The binding site on this DUF559 domain-containing protein posed a problem of mixed chemistry. Its mostly helical surface placed nonpolar side chains among several arginines and glutamates, so a binder had to cover the greasy parts without stranding a charge away from water. A 68-residue minibinder was varied against this site, one substitution at a time. All structures described here were computer models, and every effect on binding was predicted from them rather than measured.

Target sequence: MFDVWTRAELRATGMTSRAIRASLDSGQLVRARKGHYVRGDAPEALRKAAHVGGRLGCLSLLSECGVFVADSTRLHVHMERGDSRMRPIVGGGALGPAAQRRDLVLHWHALTEPPTSGAVDIVDALSHAIRCQEARFAVATLDSAIHLGILAVDQLDQVFGAVPARFRAIRPFIDSRAEAGTETLVRLPLRRWGCDVDLQVSIDGVRRVDLLVNGWLIIECDSKQFHSDWNQQRIDYQRDRALAALGFTVLRLTAEDILYRFEDVASALRGLIFANRRG

Starting binder sequence: MSIRIRLTPEELVEYYLYEPRPGDRFYLIRKDGSGRVEEYTFDETLDLVWGNDDFDLDAYEVVVEERR

Backbone model:
Amino acid sequence: MFDVWTRAELRATGMTSRAIRASLDSGQLVRARKGHYVRGDAPEALRKAAHVGGRLGCLSLLSECGVFVADSTRLHVHMERGDSRMRPIVGGGALGPAAQRRDLVLHWHALTEPPTSGAVDIVDALSHAIRCQEARFAVATLDSAIHLGILAVDQLDQVFGAVPARFRAIRPFIDSRAEAGTETLVRLPLRRWGCDVDLQVSIDGVRRVDLLVNGWLIIECDSKQFHSDWNQQRIDYQRDRALAALGFTVLRLTAEDILYRFEDVASALRGLIFANRRG
Amino acid sequence: MSIRIRLTPEELVEYYLYEPRPGDRFYLIRKDGSGRVEEYTFDETLDLVWGNDDFDLDAYEVVVEERR
């Protein structure tokens, strides 16, 4: 999935110069930069990272694996200290002023494992993600990676061994039962406020809910596509009514609000928890 | 009205686990006996600690001044 080949490597697989040219002409191969090739169906982030002159890493690699990341708008590229010919994401010139870097994040930390492809190892990507995100987003990224099986729980020692010791402070807050990073972002302040927060709770005869707070407040973190199917919307209304009949209060939050308007989310949560329930 | 709390490096990381606190001020006090104090906002401290691989946080005592 993340292979980047030199011409010599392609030749070593038995491809002739003619075959390489034919593959470029057909689009089965794409030149990322001089002497470096990717599959035509490779992720665009891989091609761009190779074009820049490094390896796909950190948030960009994690995003390609489906792991939650705070920022997927910039390309994260790992560079080695010997790499001297950085290029912008587009074009062939040298990487220019800092303004030209606004779409590109470079990581220079030594890797724990030599890369075997055009991407860094997942342990290195996660250790870099801890360094380059706010702590709350780093926890959400780690929860997501473990939930998806991208990182085994016993690999956490390797990840935290590759970051400064101060970052170990976030480890107790990881909870792999969270299915989406937005659930983690809501969970963290609620538990700090002293709330009991249960994740992925099945409510008898109704549905599984994302968070159950203090036994009465249900929070749904809509990180999936909107329900465009009106039959499904009707089912959701019926379920919400059933929950209300059982005495639950439901708050639905969008991923957009959780990610970009968290102050408003926190205000709503405080209002529900402290104004009416002696929180 | 405001209080000052000393943070260990771990406690500083934990400080960013929750929601942003835009009114807080951070004072980084050099441990070298010079008495130099550098004042930063929440966002500036975030960028200094997370965005700067060469920053030696252990060279500083960190004090946060919390509003209210």

The starting binder met the target mainly through two helices. On the first, Leu17 and Tyr18 lay against largely nonpolar target residues, and on the second, Trp50 reached between the target's Ala135 and Phe167. In the binder's loops, Glu19 and Asp53 formed salt bridges with target Arg270 and Arg131, respectively. Each mutant was made from the best design so far and compared with it.

The first mutant, Y18D, was expected to hurt binding severely. Tyr18, on the binder's first helix, had rested against Leu188 and Arg192 of the target, where an aromatic ring can cover both a leucine and the long stem of an arginine. With aspartate, the binder could not be placed reliably on the target. A negative charge might seem a good partner for Arg192, but the short side chain probably could not replace the ring's surface. The starting design was retained.

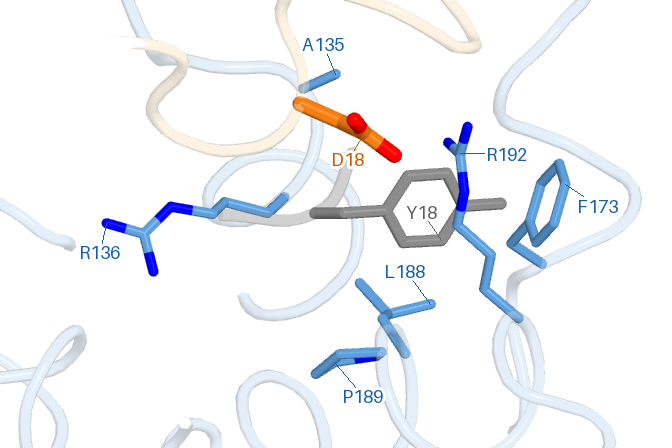
Y18D, with the mutant laid onto the earlier pose near target Phe173, Leu188 and Arg192, showing the old side chain in gray, the new one in orange and target residues in blue. Throughout, dashed lines are the polar contacts of just the one model drawn; a bond that most other predictions lack is treated as absent in the text.

G51F, on the binder's second helix, was expected to help. Glycine had made no consistent contact, whereas phenylalanine lay along target Arg131, Cys132, Gln133 and Glu134. Nearby, the target's Arg166 gained a hydrogen bond from the backbone of binder Trp50 and a salt bridge with binder Asp53, although the first helix gave up some packing on target Arg166, Ala169 and Ile170. The ring probably helped by covering additional surface, and replacing a flexible glycine may also have steadied the helix. This mutant became the best design so far.

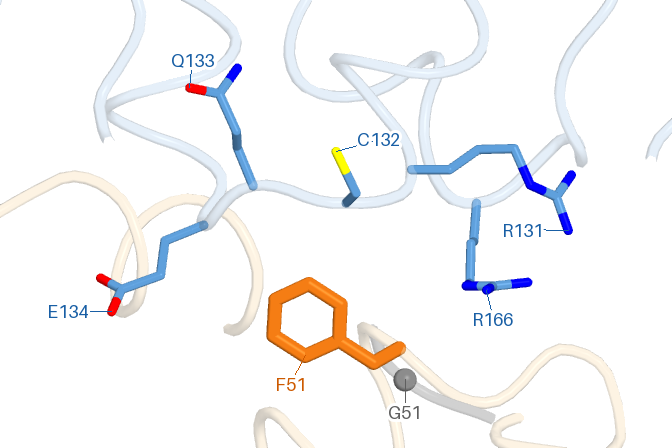
G51F beside target Arg131, Cys132, Gln133 and Glu134, with the old binder laid onto the new pose.

At the same position, F51N was expected to hurt. Asparagine only grazed target Arg131 and Cys132, in place of the ring's broad contact from Arg131 to Glu134. Binder Trp50 also lost its packing on target Ala135, and the first helix shifted some contacts toward target Arg166 and Phe167. The result suggested that a small polar side chain could not cover this stretch as well as a large nonpolar one. Phe51 was kept.

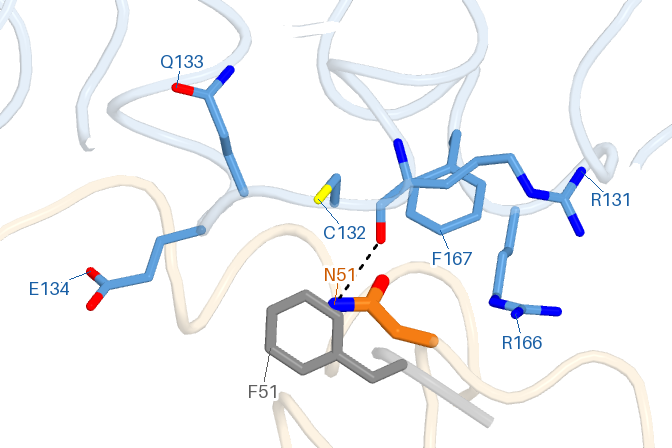
F51N, shown with the target segment from Arg131 to Glu134 and with Arg166 and Phe167.

A large loss of binding was expected from F51E. No dependable bound arrangement emerged, so there were no new contacts to compare with those of the phenylalanine. Glutamate removed the aromatic surface and would have brought a negative charge near the target's Glu134. Any attraction to target Arg131 was apparently too little to compensate, and the substitution was dropped.

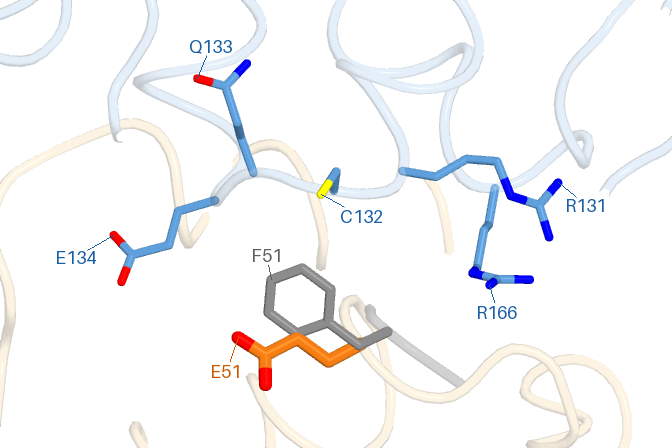
F51E next to target Arg131, Cys132, Gln133 and Glu134.

The substitution W50I was expected to hurt badly. In the best design so far, Trp50 on the second helix packed against target Glu134, Ala135, Phe167 and Ile170, and its side chain donated a hydrogen bond to the backbone of Gln133. The isoleucine mutant had no well-defined position on the target. Isoleucine is nonpolar, but it is much shorter than tryptophan and has no side-chain donor, so hydrophobic character alone seemed insufficient here. Trp50 stayed.

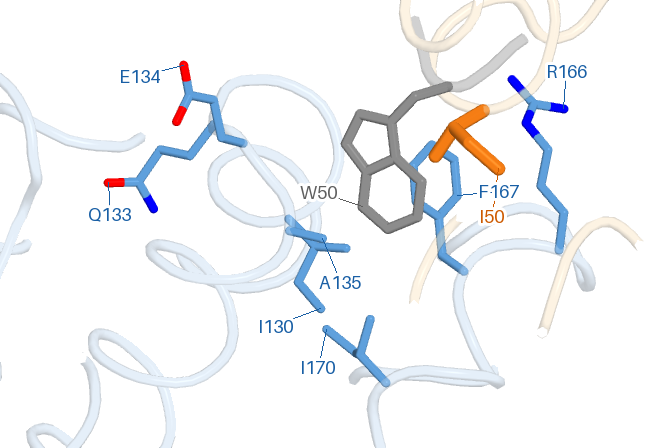
W50I among target Gln133, Glu134, Ala135, Phe167 and Ile170.

With L17K, binding was expected to suffer greatly. Leu17, on the first helix, had contacted target Ala135, Arg136 and Phe173, and the lysine mutant gave no trustworthy complex. Lysine would have had to shed water from its charged tip to occupy this mostly nonpolar spot, and it would also have approached the like charge of Arg136. Either cost could account for the result, and leucine was retained.

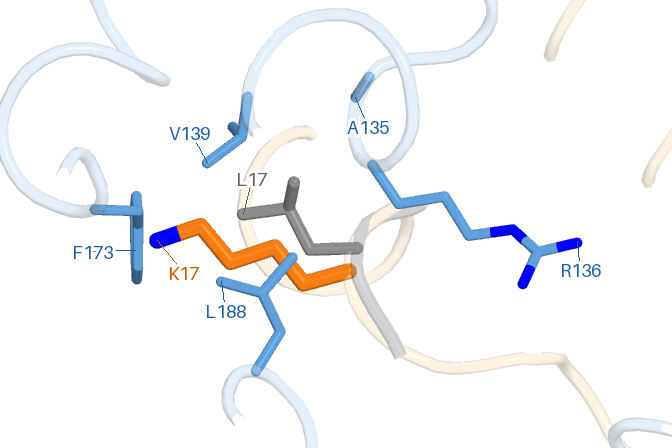
L17K, with the mutant superimposed on the earlier pose near target Ala135, Arg136 and Phe173.

L46E, on the second helix, was expected to hurt considerably. The only target partner of Leu46 had been Glu134, against which it packed. After the substitution, the binder's placement became uncertain. Repulsion between the two glutamates was a plausible cause, as was the loss of a nonpolar surface that could lie along the carbon portion of Glu134. The mutant was set aside.

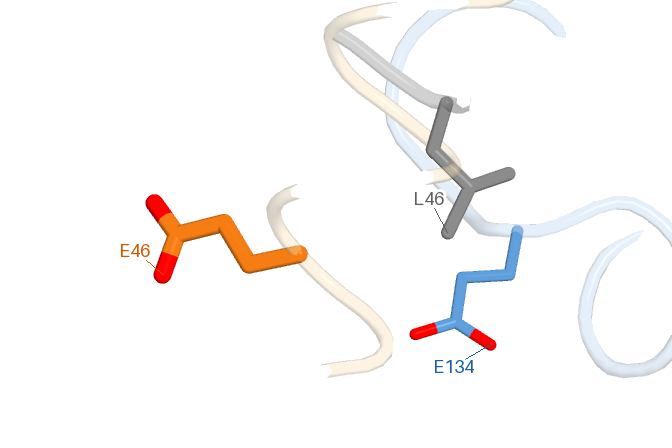
L46E opposite target Glu134, with the mutant laid onto the earlier pose.

For D53L, the expected effect was a steep drop in binding. Asp53, in the loop after the second helix, had formed salt bridges with both Arg131 and Arg166 of the target. Leucine has a similar branched shape but no charge, and the mutant did not settle into a credible bound position. This part of the site therefore appeared to need a counter-charge for its arginines more than added nonpolar surface. Asp53 was kept.

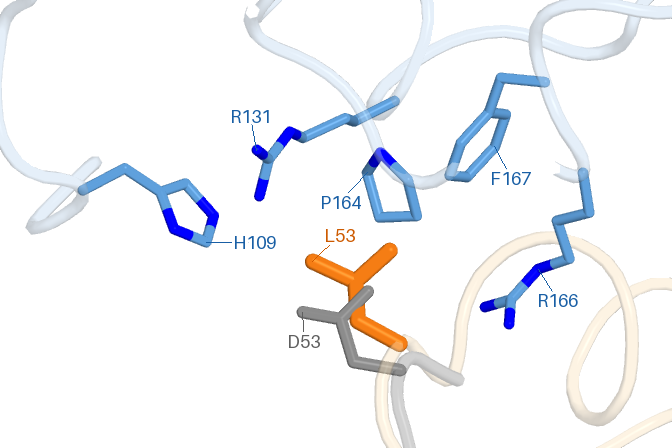
D53L with target His109, Arg131, Pro164, Arg166 and Phe167.

W50E was expected to hurt severely. It removed the indole that had packed on target Ala135, Phe167 and Ile170 and had hydrogen-bonded to the backbone of Gln133, and no reliable interface was modelled in its absence. A carboxylate is costly to bury among nonpolar residues and cannot donate a hydrogen bond to a backbone carbonyl, so glutamate probably failed in both of the tryptophan's roles. It was not carried forward.

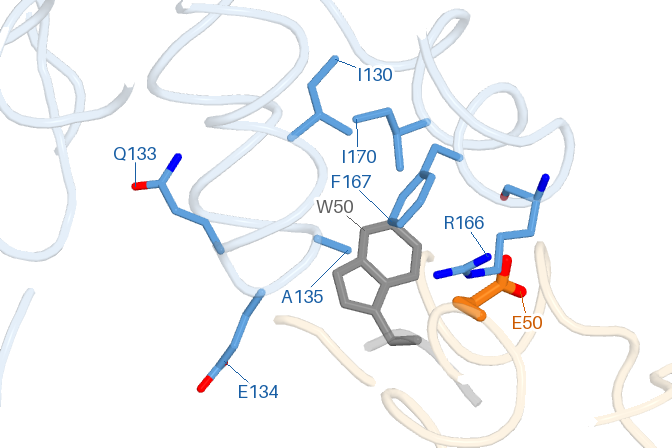
W50E, with the mutant placed on the earlier pose among target Gln133, Ala135, Phe167 and Ile170.

The mutant L46F was expected to bind less well. Phenylalanine preserved the leucine's contact with target Glu134 and added one with Ala135, but binder Phe51 no longer touched target Cys132. The bulkier ring may have disturbed the seating of the second helix, although these small contact changes did not establish the cause. Touching more of the target from one position was evidently no guarantee of a gain, and Leu46 remained.

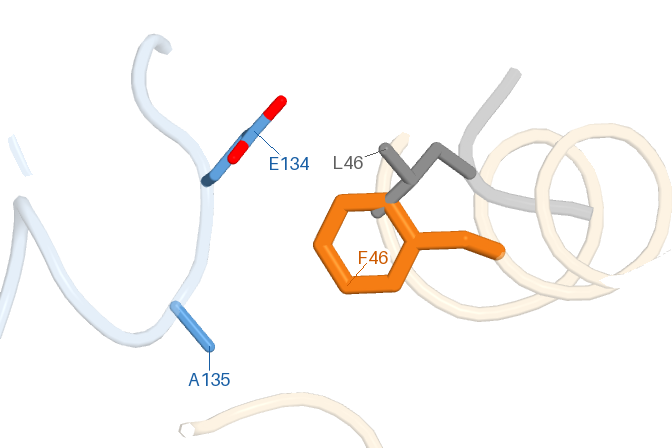
L46F beside target Glu134 and Ala135.

On the first helix, Y16F was expected to help. Tyrosine had made only glancing contact with target Ala135 and Arg136, and phenylalanine did the same, with no change elsewhere in the interface. The contacts thus did not explain the gain. Removing the hydroxyl may have suited the binder's own packing, but this was conjecture. The mutant, carrying Y16F/G51F, became the best design so far.

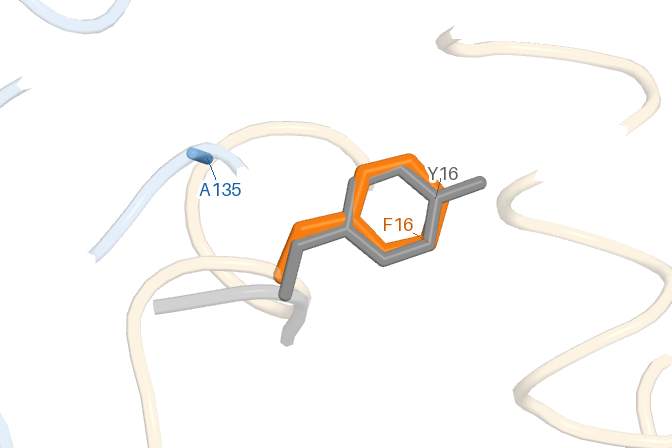
Y16F near target Ala135.

L46S was expected to do substantial harm. Leucine had packed on target Glu134, and with serine the binder had no clear placement. Because serine is uncharged, repulsion could not be the whole explanation for this position's sensitivity. Taken together, the glutamate, phenylalanine and serine mutants suggested a need for a nonpolar side chain of about leucine's size, perhaps to support the binder's fold as well as to touch the target. Leucine was again retained.

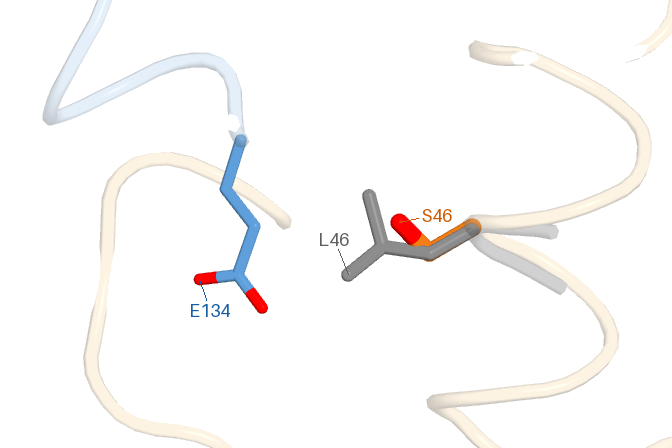
L46S opposite target Glu134.

The charge reversal E14R was expected to help binding. Glu14, on the first helix, had packed only on target Phe173. Arginine kept that contact, packed on Ala169 as well, and donated a hydrogen bond to the Ala169 backbone. Neighboring binder residues also gained target partners: Leu17 reached Ile170, Tyr18 reached Phe173, and Pro20 reached Phe262. Although the site as a whole was rich in arginine, this position faced a ring and a backbone carbonyl, which probably suited a long hydrogen-bond donor better than an acid. E14R/Y16F/G51F became the best design so far.

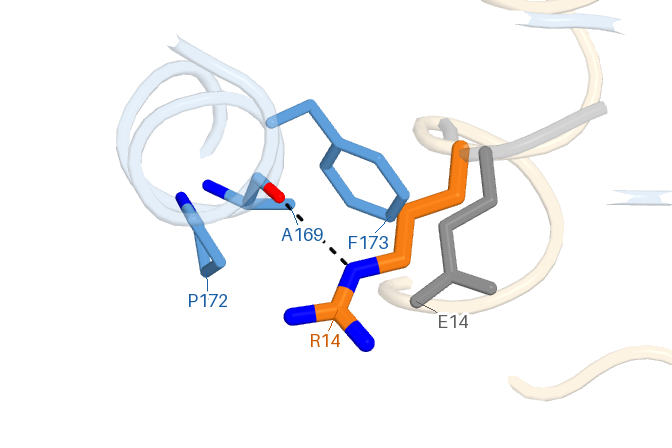
E14R with target Ala169, Pro172 and Phe173.

V62I was expected to leave binding essentially unchanged. The position lay on the binder's fourth strand, and neither valine nor isoleucine made a lasting contact with the target. Some packing shifted elsewhere, as binder Glu10 gained target Ala169 while binder Tyr18 and Pro20 lost contacts, but with no evident net effect. This was consistent with a conservative change away from the interface, and Val62 was left in place.

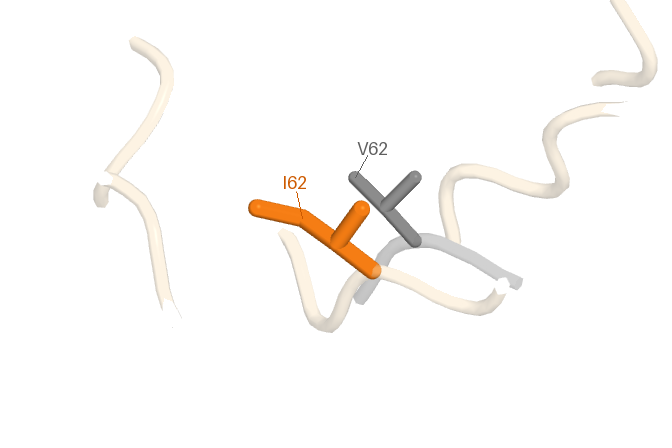
V62I on the binder, with no target residue close enough to be drawn.

Exchanging one aromatic residue for another, W50Y was expected to hurt. Trp50 by then hydrogen-bonded to the target backbone at Ile130 and Gln133 and packed on Ile130, Glu134, Ala135, Phe167 and Ile170. Tyrosine still touched Glu134 and Phe167 and found a hydrogen bond to the Ala135 backbone, but it lost the original bonds and the contacts with both isoleucines. Packing along the binder's first helix also rearranged. The smaller ring appeared to fill the pocket only partly, and it was not adopted.

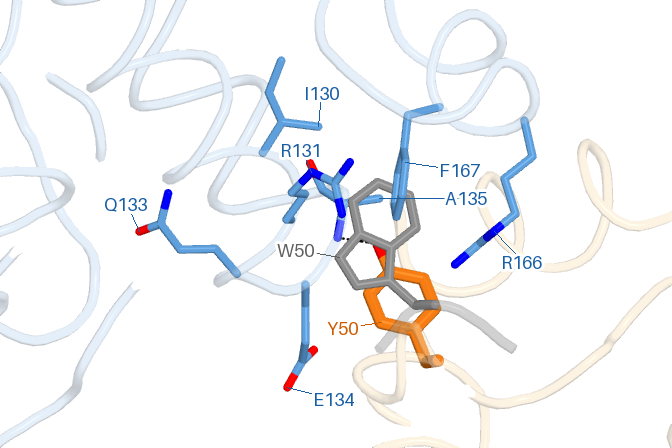
W50Y among target Ile130, Gln133, Glu134, Ala135 and Phe167.

L17E was expected to weaken binding sharply. Leu17 had been nestled against target Ala135, Ile170 and Phe173, all nonpolar, and the glutamate mutant could not be positioned with any certainty. Lysine had fared similarly at this position. Since both signs of charge were disfavored, the likeliest shared cause was the burial of a charged group where leucine had supplied hydrophobic packing. Leu17 stayed.

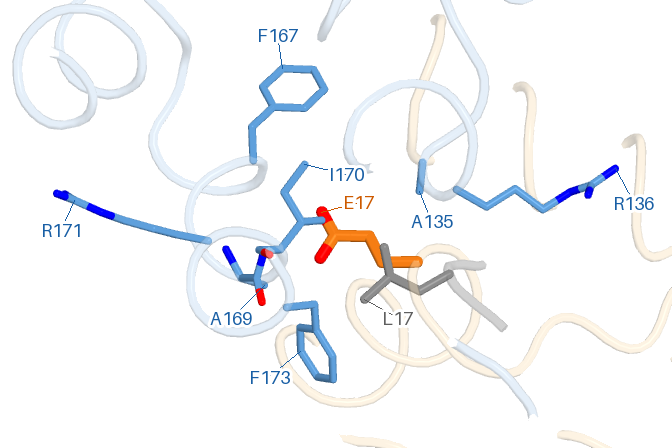
L17E, with the mutant overlaid on the earlier pose near target Ala135, Ile170 and Phe173.

W50L was expected to hurt binding. Leucine retained the hydrogen bond from the binder's backbone to target Arg166, but none of the tryptophan's side-chain packing or hydrogen bonds. Binder Arg14 also lost its bond to the backbone of target Ala169. The penalty was milder than that of isoleucine, perhaps because leucine fits a helix better, though the two were tried in different backgrounds. Every replacement at this position pointed to the value of the indole's size and hydrogen bonding, and Trp50 was kept.

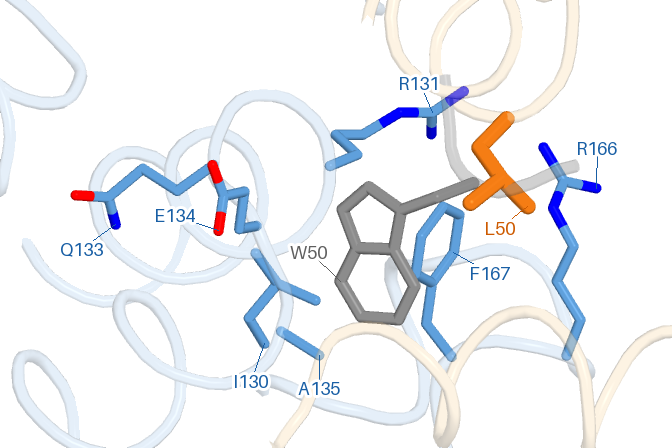
W50L with target Ile130, Gln133, Ala135, Arg166 and Phe167.

The best design overall was E14R/Y16F/G51F. It was predicted to bind far better than the starting design, and its interface was modelled with confidence.

Final binder sequence: MSIRIRLTPEELVRYFLYEPRPGDRFYLIRKDGSGRVEEYTFDETLDLVWFNDDFDLDAYEVVVEERR

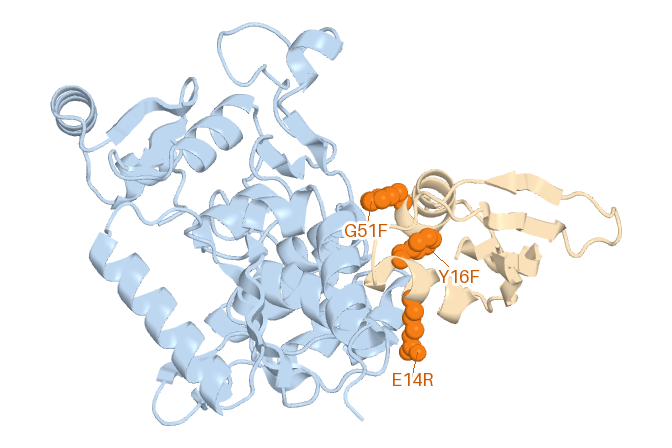
The whole final complex, with the target in pale blue, the binder in pale orange and the side chains of E14R/Y16F/G51F as orange spheres.

The predictions favored a binder with a closely fitted nonpolar center and charges placed against specific partners. On the second helix, this meant tryptophan at position 50 to pack near target Phe167 and Ile170 while bonding to the target backbone, phenylalanine at 51 to cover the stretch from Arg131 to Glu134, and a medium-sized nonpolar residue, leucine, at 46. On the first helix, it meant leucine at 17 against target Ala135, Ile170 and Phe173, and tyrosine at 18 against Phe173, Leu188 and Arg192. Phenylalanine was preferred to tyrosine at 16, for reasons the contacts did not reveal.

Around that center, the predictions favored aspartate at 53 between target Arg131 and Arg166, and arginine at 14 to reach the backbone of target Ala169. Binder Glu19 and Glu66 also paired with target Arg270 and Arg192, respectively, but neither was varied. The changes to avoid were charged side chains at 17, 18, 46, 50 or 51, small polar ones at 46 or 51, a bulky ring at 46, anything smaller than tryptophan at 50, and loss of the acid at 53. Despite the target's many arginines, every acid introduced in place of a packing residue was predicted to weaken binding greatly.